Side-chain substitutions in a nanobody against an ArsR family regulator

The target, a DNA-binding ArsR family transcriptional regulator from Thermomonosporaceae, has the sequence: MPDQATGGPREAAQLGCGAAVEPPSEKLREFLKGLASEQRQQMLELFAGGVELTVGTVAERLGIGQSNASQQLALLRRGGLLTSRKDGKQVRYRVDTLAVERSLTELQNYLRTCCPPSDTGDG

The starting nanobody has the sequence: QVQLQESGGGSVQPGGSLTLSCAASGYTRSIWEMGWFRQAPGKENEGVAAIYIITGKTTYADSVKGRFTISRDNAKDTVYLRMNSLKPEDTAIYYCASKAVTDMDGGSERYWGQGTQVTVSS

Predicted complex (target, then binder):
Amino acid sequence: MPDQATGGPREAAQLGCGAAVEPPSEKLREFLKGLASEQRQQMLELFAGGVELTVGTVAERLGIGQSNASQQLALLRRGGLLTSRKDGKQVRYRVDTLAVERSLTELQNYLRTCCPPSDTGDG
Amino acid sequence: QVQLQESGGGSVQPGGSLTLSCAASGYTRSIWEMGWFRQAPGKENEGVAAIYIITGKTTYADSVKGRFTISRDNAKDTVYLRMNSLKPEDTAIYYCASKAVTDMDGGSERYWGQGTQVTVSS
Repeated sequence: MPDQATGGPREAAQLGCGAAVEPPSEKLREFLKGLASEQRQQMLELFAGGVELTVGTVAERLGIGQSNASQQLALLRRGGLLTSRKDGKQVRYRVDTLAVERSLTELQNYLRTCCPPSDTGDG
Repeated sequence: QVQLQESGGGSVQPGGSLTLSCAASGYTRSIWEMGWFRQAPGKENEGVAAIYIITGKTTYADSVKGRFTISRDNAKDTVYLRMNSLKPEDTAIYYCASKAVTDMDGGSERYWGQGTQVTVSS
């Protein structure tokens, strides 16, 4: 679970520099929601190596129903973990590498702002 | 390319137990399903049990439910079929099989072992 220090500005005197903490973007929130399921984490394993898969193939390889697979893939797409394209009447999914990288960077920056290091930051 | 090696077959009296093993080698990271088929004399191949590698979900033929258990060694690319309460009708050549990814477009192929004989007789 994320740190409780996710929102609002802190008192300037308590923090020294007085930085305001921005709330997580909607994209970051959806990214975290997409990952917050063991089933969806297992589903992501199918996409290792950059493969592109249909709903039917995902369902087959996990041994789950097509309706369940479709719902879970849509949640991963909403979270920016997967992207999709139409191929005739089928939808094909793959990892959205750039969106994932942006979300990971935003998450790291957000958490570091909530718990900044105690050094002077000469870096 | 995946190679499969079975072991553990043999003869047993009705009511007995055997455990079969299947070790996978080669490009085993591409495997997404492993399982067992059998062929009795004069009969077609029938699926016996399978395990989905990522989820651990198992499936069984109706004729073996409650008697056979498929499992996988998480540290090795090996699956097991524990067969309890064996009956003469379980007599067959048992084949290990796997399904593995073959391309970036979601292609997959099935690979077969050599087979191991299980005989259940008085």

All structures and outcomes here are computed predictions, not assay measurements. Residues are numbered sequentially along each chain, without an antibody numbering scheme.

The site spans two target helices and nearby loops. Binder Trp32, in CDR1, lies against target Glu60 and Arg61. In CDR2, Tyr52, Ile54, Thr55 and Lys57 gather around target Leu62 and Gly63. CDR3 pairs Lys99 with target Glu60 and reaches target Gly50 to Glu52, Arg61 and Arg92. Each step modifies the baseline, the best design so far.

1. The binder is changed by Ile54 to Met, Val101 to Tyr and Gly106 to Leu. What follows for predicted binding is severe impairment. No reliable placement emerges, so the cause is unresolved. In the baseline, Ile54 rests on target Gln42, Glu45, Leu46 and Leu62, while Val101 grazes target Arg61 and the Gly106 backbone hydrogen-bonds to it.

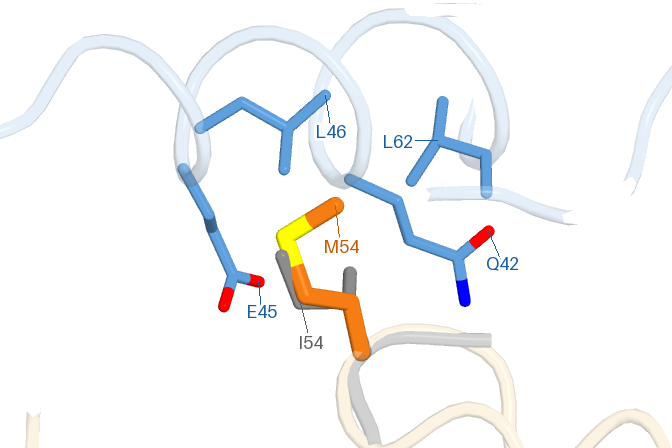
Ile54 to Met, overlaid on the earlier pose beside Gln42, Glu45, Leu46 and Leu62, with the old side chain gray, the new orange and target residues blue. In every panel, a dashed line is a polar contact in that particular model; the description keeps to bonds found in a majority of the models.

2. If Asp103 to Glu is introduced in CDR3, binding is predicted to weaken. Either acid only brushes target Val51, which explains little. Elsewhere, the Gly107 backbone loses its hydrogen bond to target Arg61, and Asp105 no longer sits close to the like-charged target Glu52.

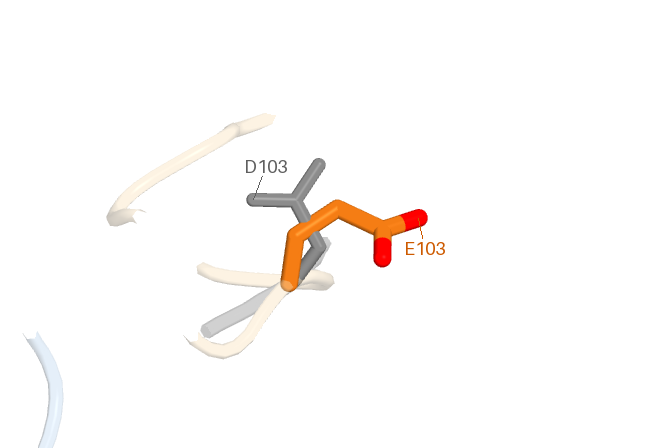
Asp103 to Glu, with no target residue near enough to draw.

3. When it comes to Ile54 to Leu, predicted binding gets worse. Leucine keeps the packing on target Glu45, Leu46 and Leu62 but trades that on Gln42 for a backbone hydrogen bond, and the Gly107 bond lapses. Isoleucine's branching may fit this surface better.

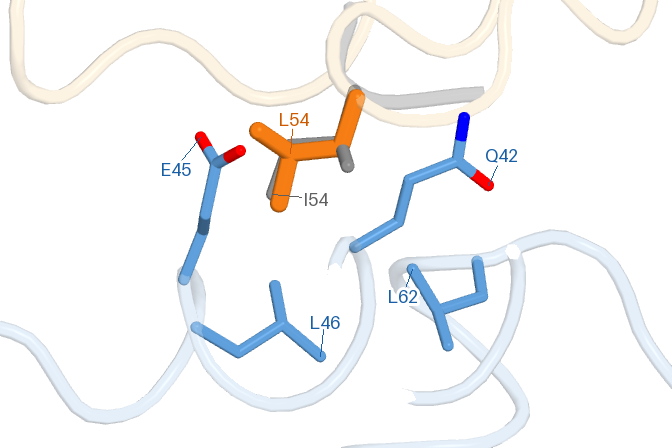
Ile54 to Leu beside target Gln42, Glu45, Leu46 and Leu62.

4. Together, Ile54 to Leu, Lys99 to Arg and Val101 to Asp are expected to leave the complex about as strong as before. Leu54 again lacks packing on target Gln42, and the Gly107 bond is lost. Arg99 preserves the salt bridge to target Glu60, while Asp101 adds one to Arg61, possibly offsetting the leucine. The baseline stands.

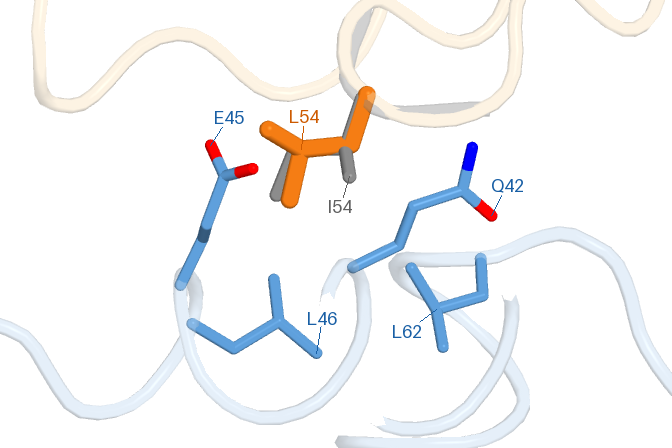
Ile54 to Leu among target Gln42, Glu45, Leu46 and Leu62.

5. The binder receives Thr55 to Ser, Lys57 to Leu and Gly107 to Ile, and predicted binding is greatly impaired. The complex cannot be modelled dependably. Baseline Thr55 and Lys57 hydrogen-bond to the backbone of target Leu62 and Gly63, respectively. Leucine cannot supply such a side-chain bond, and isoleucine restricts a backbone that glycine leaves flexible; either could contribute.

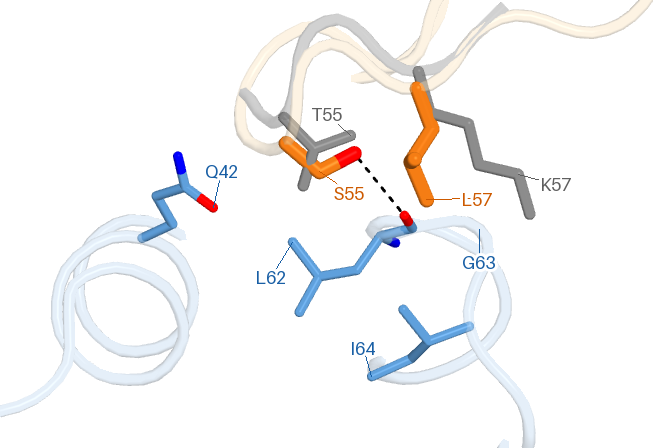
Thr55 to Ser and Lys57 to Leu near target Gln42, Leu62, Gly63 and Ile64.

6. If Ile54 to Ser is introduced alone, binding is predicted to weaken sharply. No credible binding arrangement remains. A small polar side chain presumably cannot cover target Leu46 and Leu62, which marks Ile54 as a likely hydrophobic anchor.

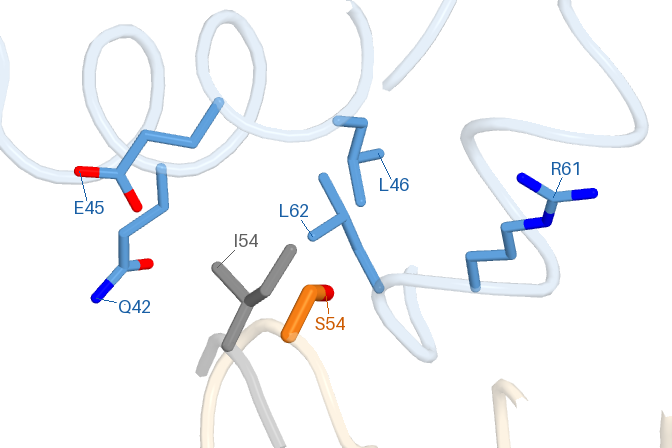
Ile54 to Ser near target Gln42, Glu45, Leu46, Arg61 and Leu62.

7. With Tyr52 to Trp, Ile54 to Ser and Asp105 to Asn, predicted binding gets much worse. The placement is again uncertain. Ser54 alone suffices for such a loss, so little is learned about enlarging the ring against target Arg61 to Gly63, or neutralising the acid near target Glu52.

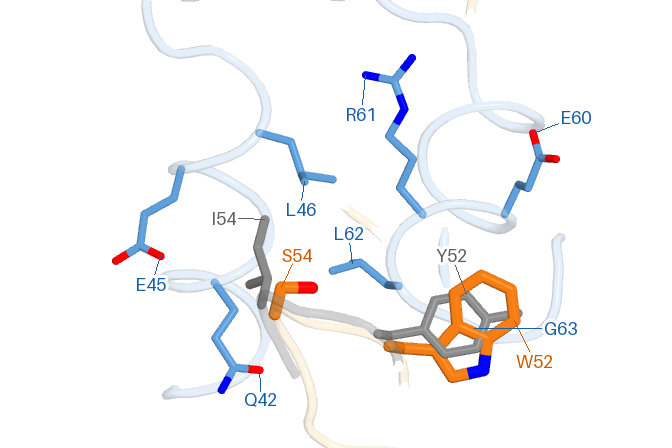
Tyr52 to Trp and Ile54 to Ser near target Gln42, Glu45, Leu46 and Glu60 to Gly63.

8. Trp32 to Asp, Tyr52 to Ser and Asp103 to Leu are expected to weaken the complex greatly. No trustworthy pose results. Removing both rings from target Glu60 to Gly63, while placing an acid near Glu60, is a plausible but untested cause.

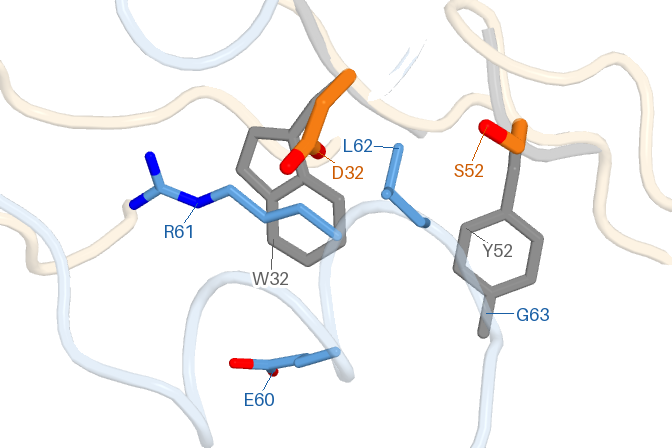
Trp32 to Asp and Tyr52 to Ser, overlaid on the earlier pose beside target Glu60 to Gly63.

9. The binder is changed by Tyr52 to His, Thr55 to Val and Val101 to Trp. A large predicted impairment follows, without a settled geometry. Valine lacks the hydroxyl that threonine offers the target Leu62 backbone, but the two ring substitutions could equally be responsible.

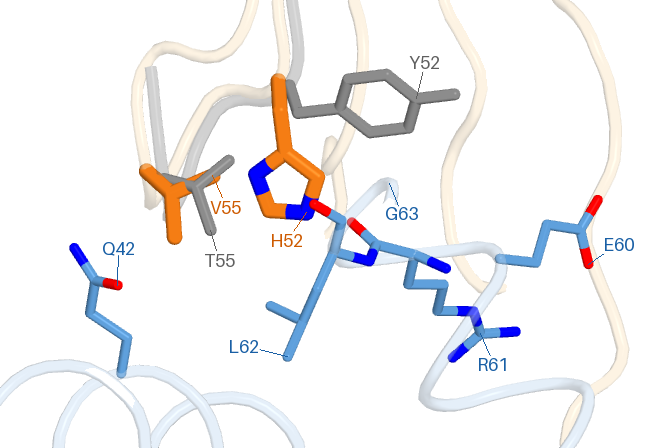
Tyr52 to His and Thr55 to Val, overlaid on the earlier pose near target Gln42 and Glu60 to Gly63.

10. If Val101 to Asp is introduced alone, binding is predicted to improve. A glancing contact with target Arg61 becomes a salt bridge, and binder Lys76 gains another with target Glu45. These charge pairs apparently outweigh the lost Gly107 hydrogen bond, consistent with step 4. Asp101 enters the baseline.

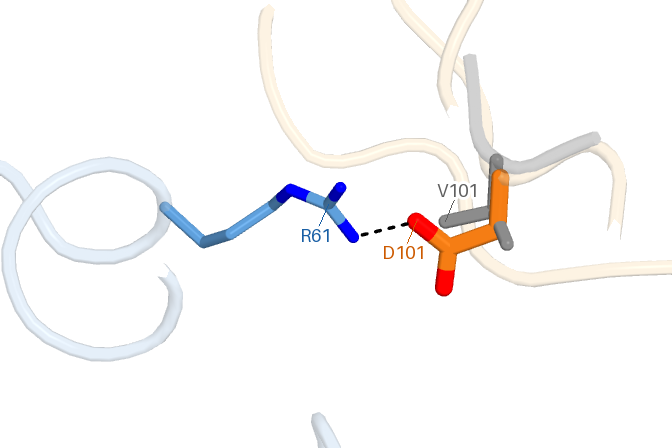
Val101 to Asp beside target Arg61.

11. As for Ser30 to Asn, Gly107 to Asp and Ser108 to Asp, predicted binding gets far worse. No convincing complex forms. Baseline Ser30 has no stable target contact, and Gly107 and Ser108 only skim target Arg61. Adding acid near this arginine is evidently not enough; it may crowd an already acidic CDR3.

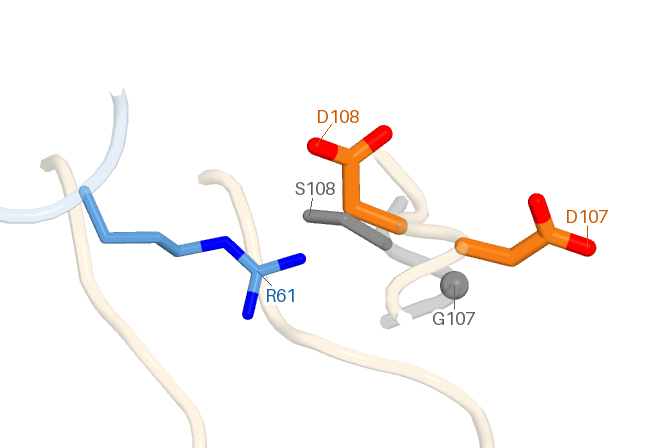
Gly107 to Asp and Ser108 to Asp near target Arg61.

12. Asp101 to Val, Asp103 to Ser and Gly106 to Asp are expected to strengthen the complex. Val101 surrenders the salt bridge to target Arg61, and Ser103 makes no lasting contact. Asp106 keeps its backbone bond to Arg61, hydrogen-bonds to target Thr54 (including its backbone) and Thr57, and forms a salt bridge with target Arg92. Gly107 regains its bond, while the Lys76 bridge, the Asp105 bond to Arg92 and Tyr52's packing on Arg61 disappear. The new polar network probably drives the gain, although Asp106 is never tested alone. All three substitutions carry forward.

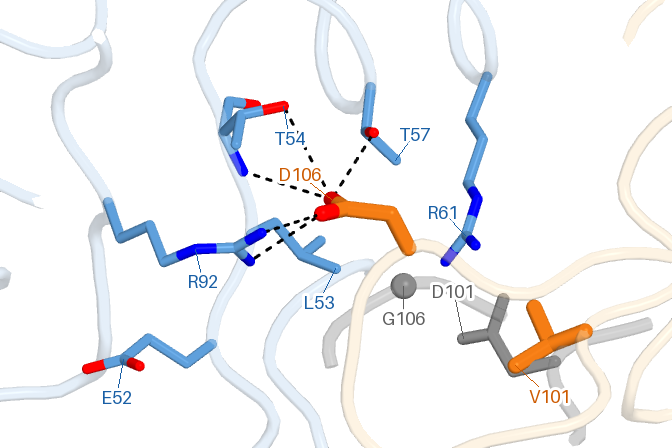
Gly106 to Asp and Asp101 to Val near target Glu52, Leu53, Thr54, Thr57, Arg61 and Arg92.

13. The binder takes Ile54 to Phe, Met104 to Tyr and Gly107 to Asn, and predicted binding is heavily impaired. Phe54 loses packing on target Gln42. Tyr104 still contacts target Val51 but lacks methionine's backbone pairing with target Glu52. Asn107 and Asp106 lose their bonds to target Arg61, and Asp106 also releases the target Thr54 backbone. The bulkier residues may displace CDR3.

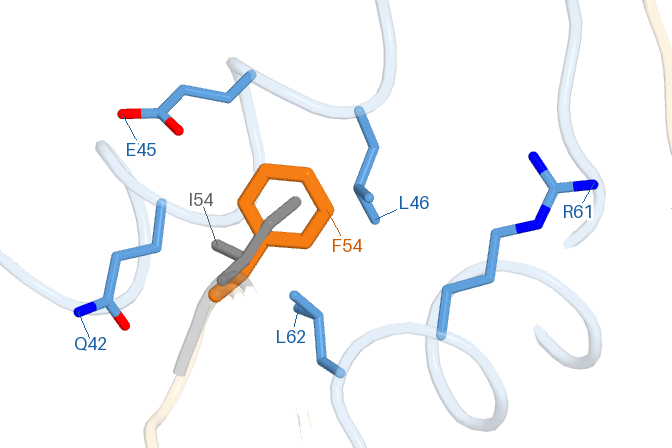
Ile54 to Phe near target Gln42, Glu45, Leu46, Arg61 and Leu62.

14. If Tyr52 to Met, Asp105 to His and Gly107 to Lys are introduced, binding is predicted to weaken greatly. Met52 replaces tyrosine's packing on target Leu62 and Gly63 with faint contacts. His105 gains packing on target Val51, but Lys107 loses the bond to target Arg61, whose charge it shares. Asp106 loses bonds to target Thr57 and the Thr54 backbone, again suggesting a disturbed loop.

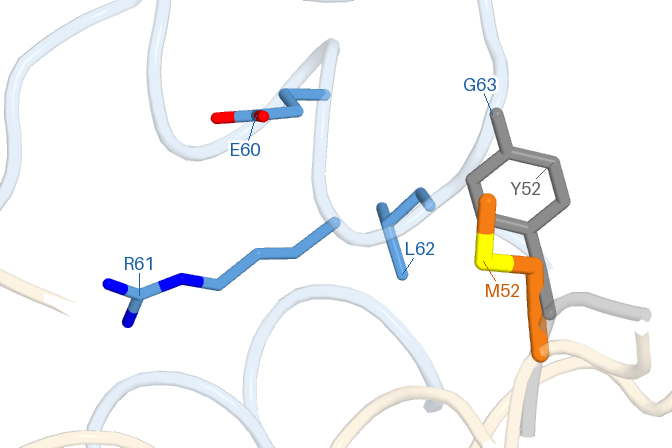
Tyr52 to Met beside target Glu60 to Gly63.

15. When it comes to Trp32 to Tyr, Tyr52 to Lys and Arg110 to Glu, predicted binding gets better. Tyr32 retains packing on target Glu60 and Arg61 and adds a hydrogen bond to Glu60. Lys52 still lies along target Leu62 and Gly63, while its amine forms a salt bridge with Glu60 and bonds to that residue's backbone. Position 110 has no steady target contact either way. Better complementarity to Glu60 seems to outweigh binder Glu33 approaching that acid and Lys57 losing its bond to Gly63, though individual credit is unresolved. All three substitutions join the baseline.

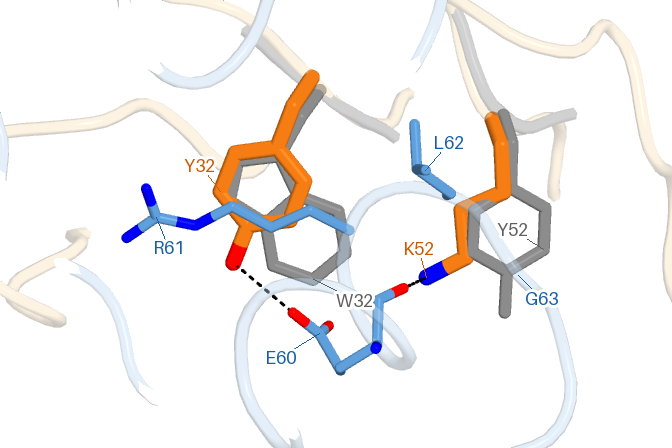
Trp32 to Tyr and Tyr52 to Lys beside target Glu60 to Gly63.

16. Ile54 to Tyr, Met104 to Val and Gly107 to Glu are expected to weaken the complex severely. Tyr54 keeps isoleucine's contacts and adds a hydrogen bond to target Glu45, and Glu107 retains the backbone bond to target Arg61. Val104, however, gives up packing on target Gly50 and Val51 and backbone pairing with Glu52, which binder Asp105 now contacts despite their like charges. The Lys99 salt bridge, Tyr32's packing on target Glu60 and an Asp106 bond to target Thr54 also vanish. These scattered losses plausibly outweigh the local gain.

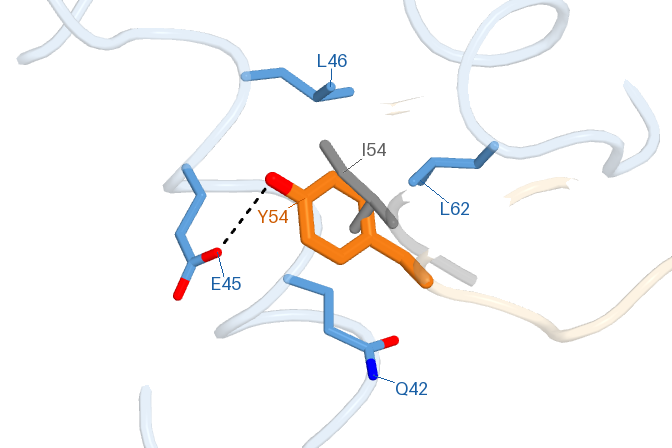
Ile54 to Tyr beside target Gln42, Glu45, Leu46 and Leu62.

The best design comes from step 15 and carries Tyr32, Lys52, Ser103, Asp106 and Glu110. Its predicted binding is far better than at the start, with moderate confidence in the interface.

Its sequence is: QVQLQESGGGSVQPGGSLTLSCAASGYTRSIYEMGWFRQAPGKENEGVAAIKIITGKTTYADSVKGRFTISRDNAKDTVYLRMNSLKPEDTAIYYCASKAVTSMDDGSEEYWGQGTQVTVSS

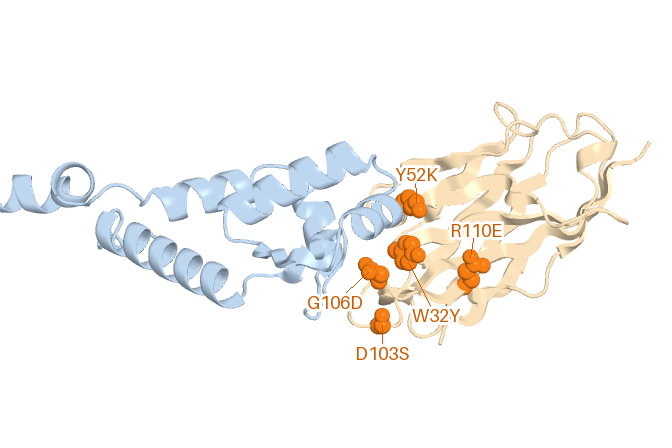
The final complex, with the target pale blue, the binder pale orange and side chains differing from the start as orange spheres.

The predictions favor a branched hydrophobic side chain, specifically isoleucine, at binder position 54 against target Leu46 and Leu62. Around target Glu60, they favor hydrogen-bond donors and positive charge that preserve packing: Tyr32, Lys52 and Lys99. An aspartate at binder position 106 suits target Thr54, Thr57 and Arg92. The favored design also retains Thr55 against target Leu62, Met104 along target Gly50 to Glu52, and Gly107 beside target Arg61.

The clearest changes to avoid are serine or leucine at binder position 54 and glutamate at 103. Every variant replacing Thr55, Met104 or Gly107 is also predicted to bind far worse, but each carries other substitutions, so preserving these residues is a precaution rather than a demonstrated requirement.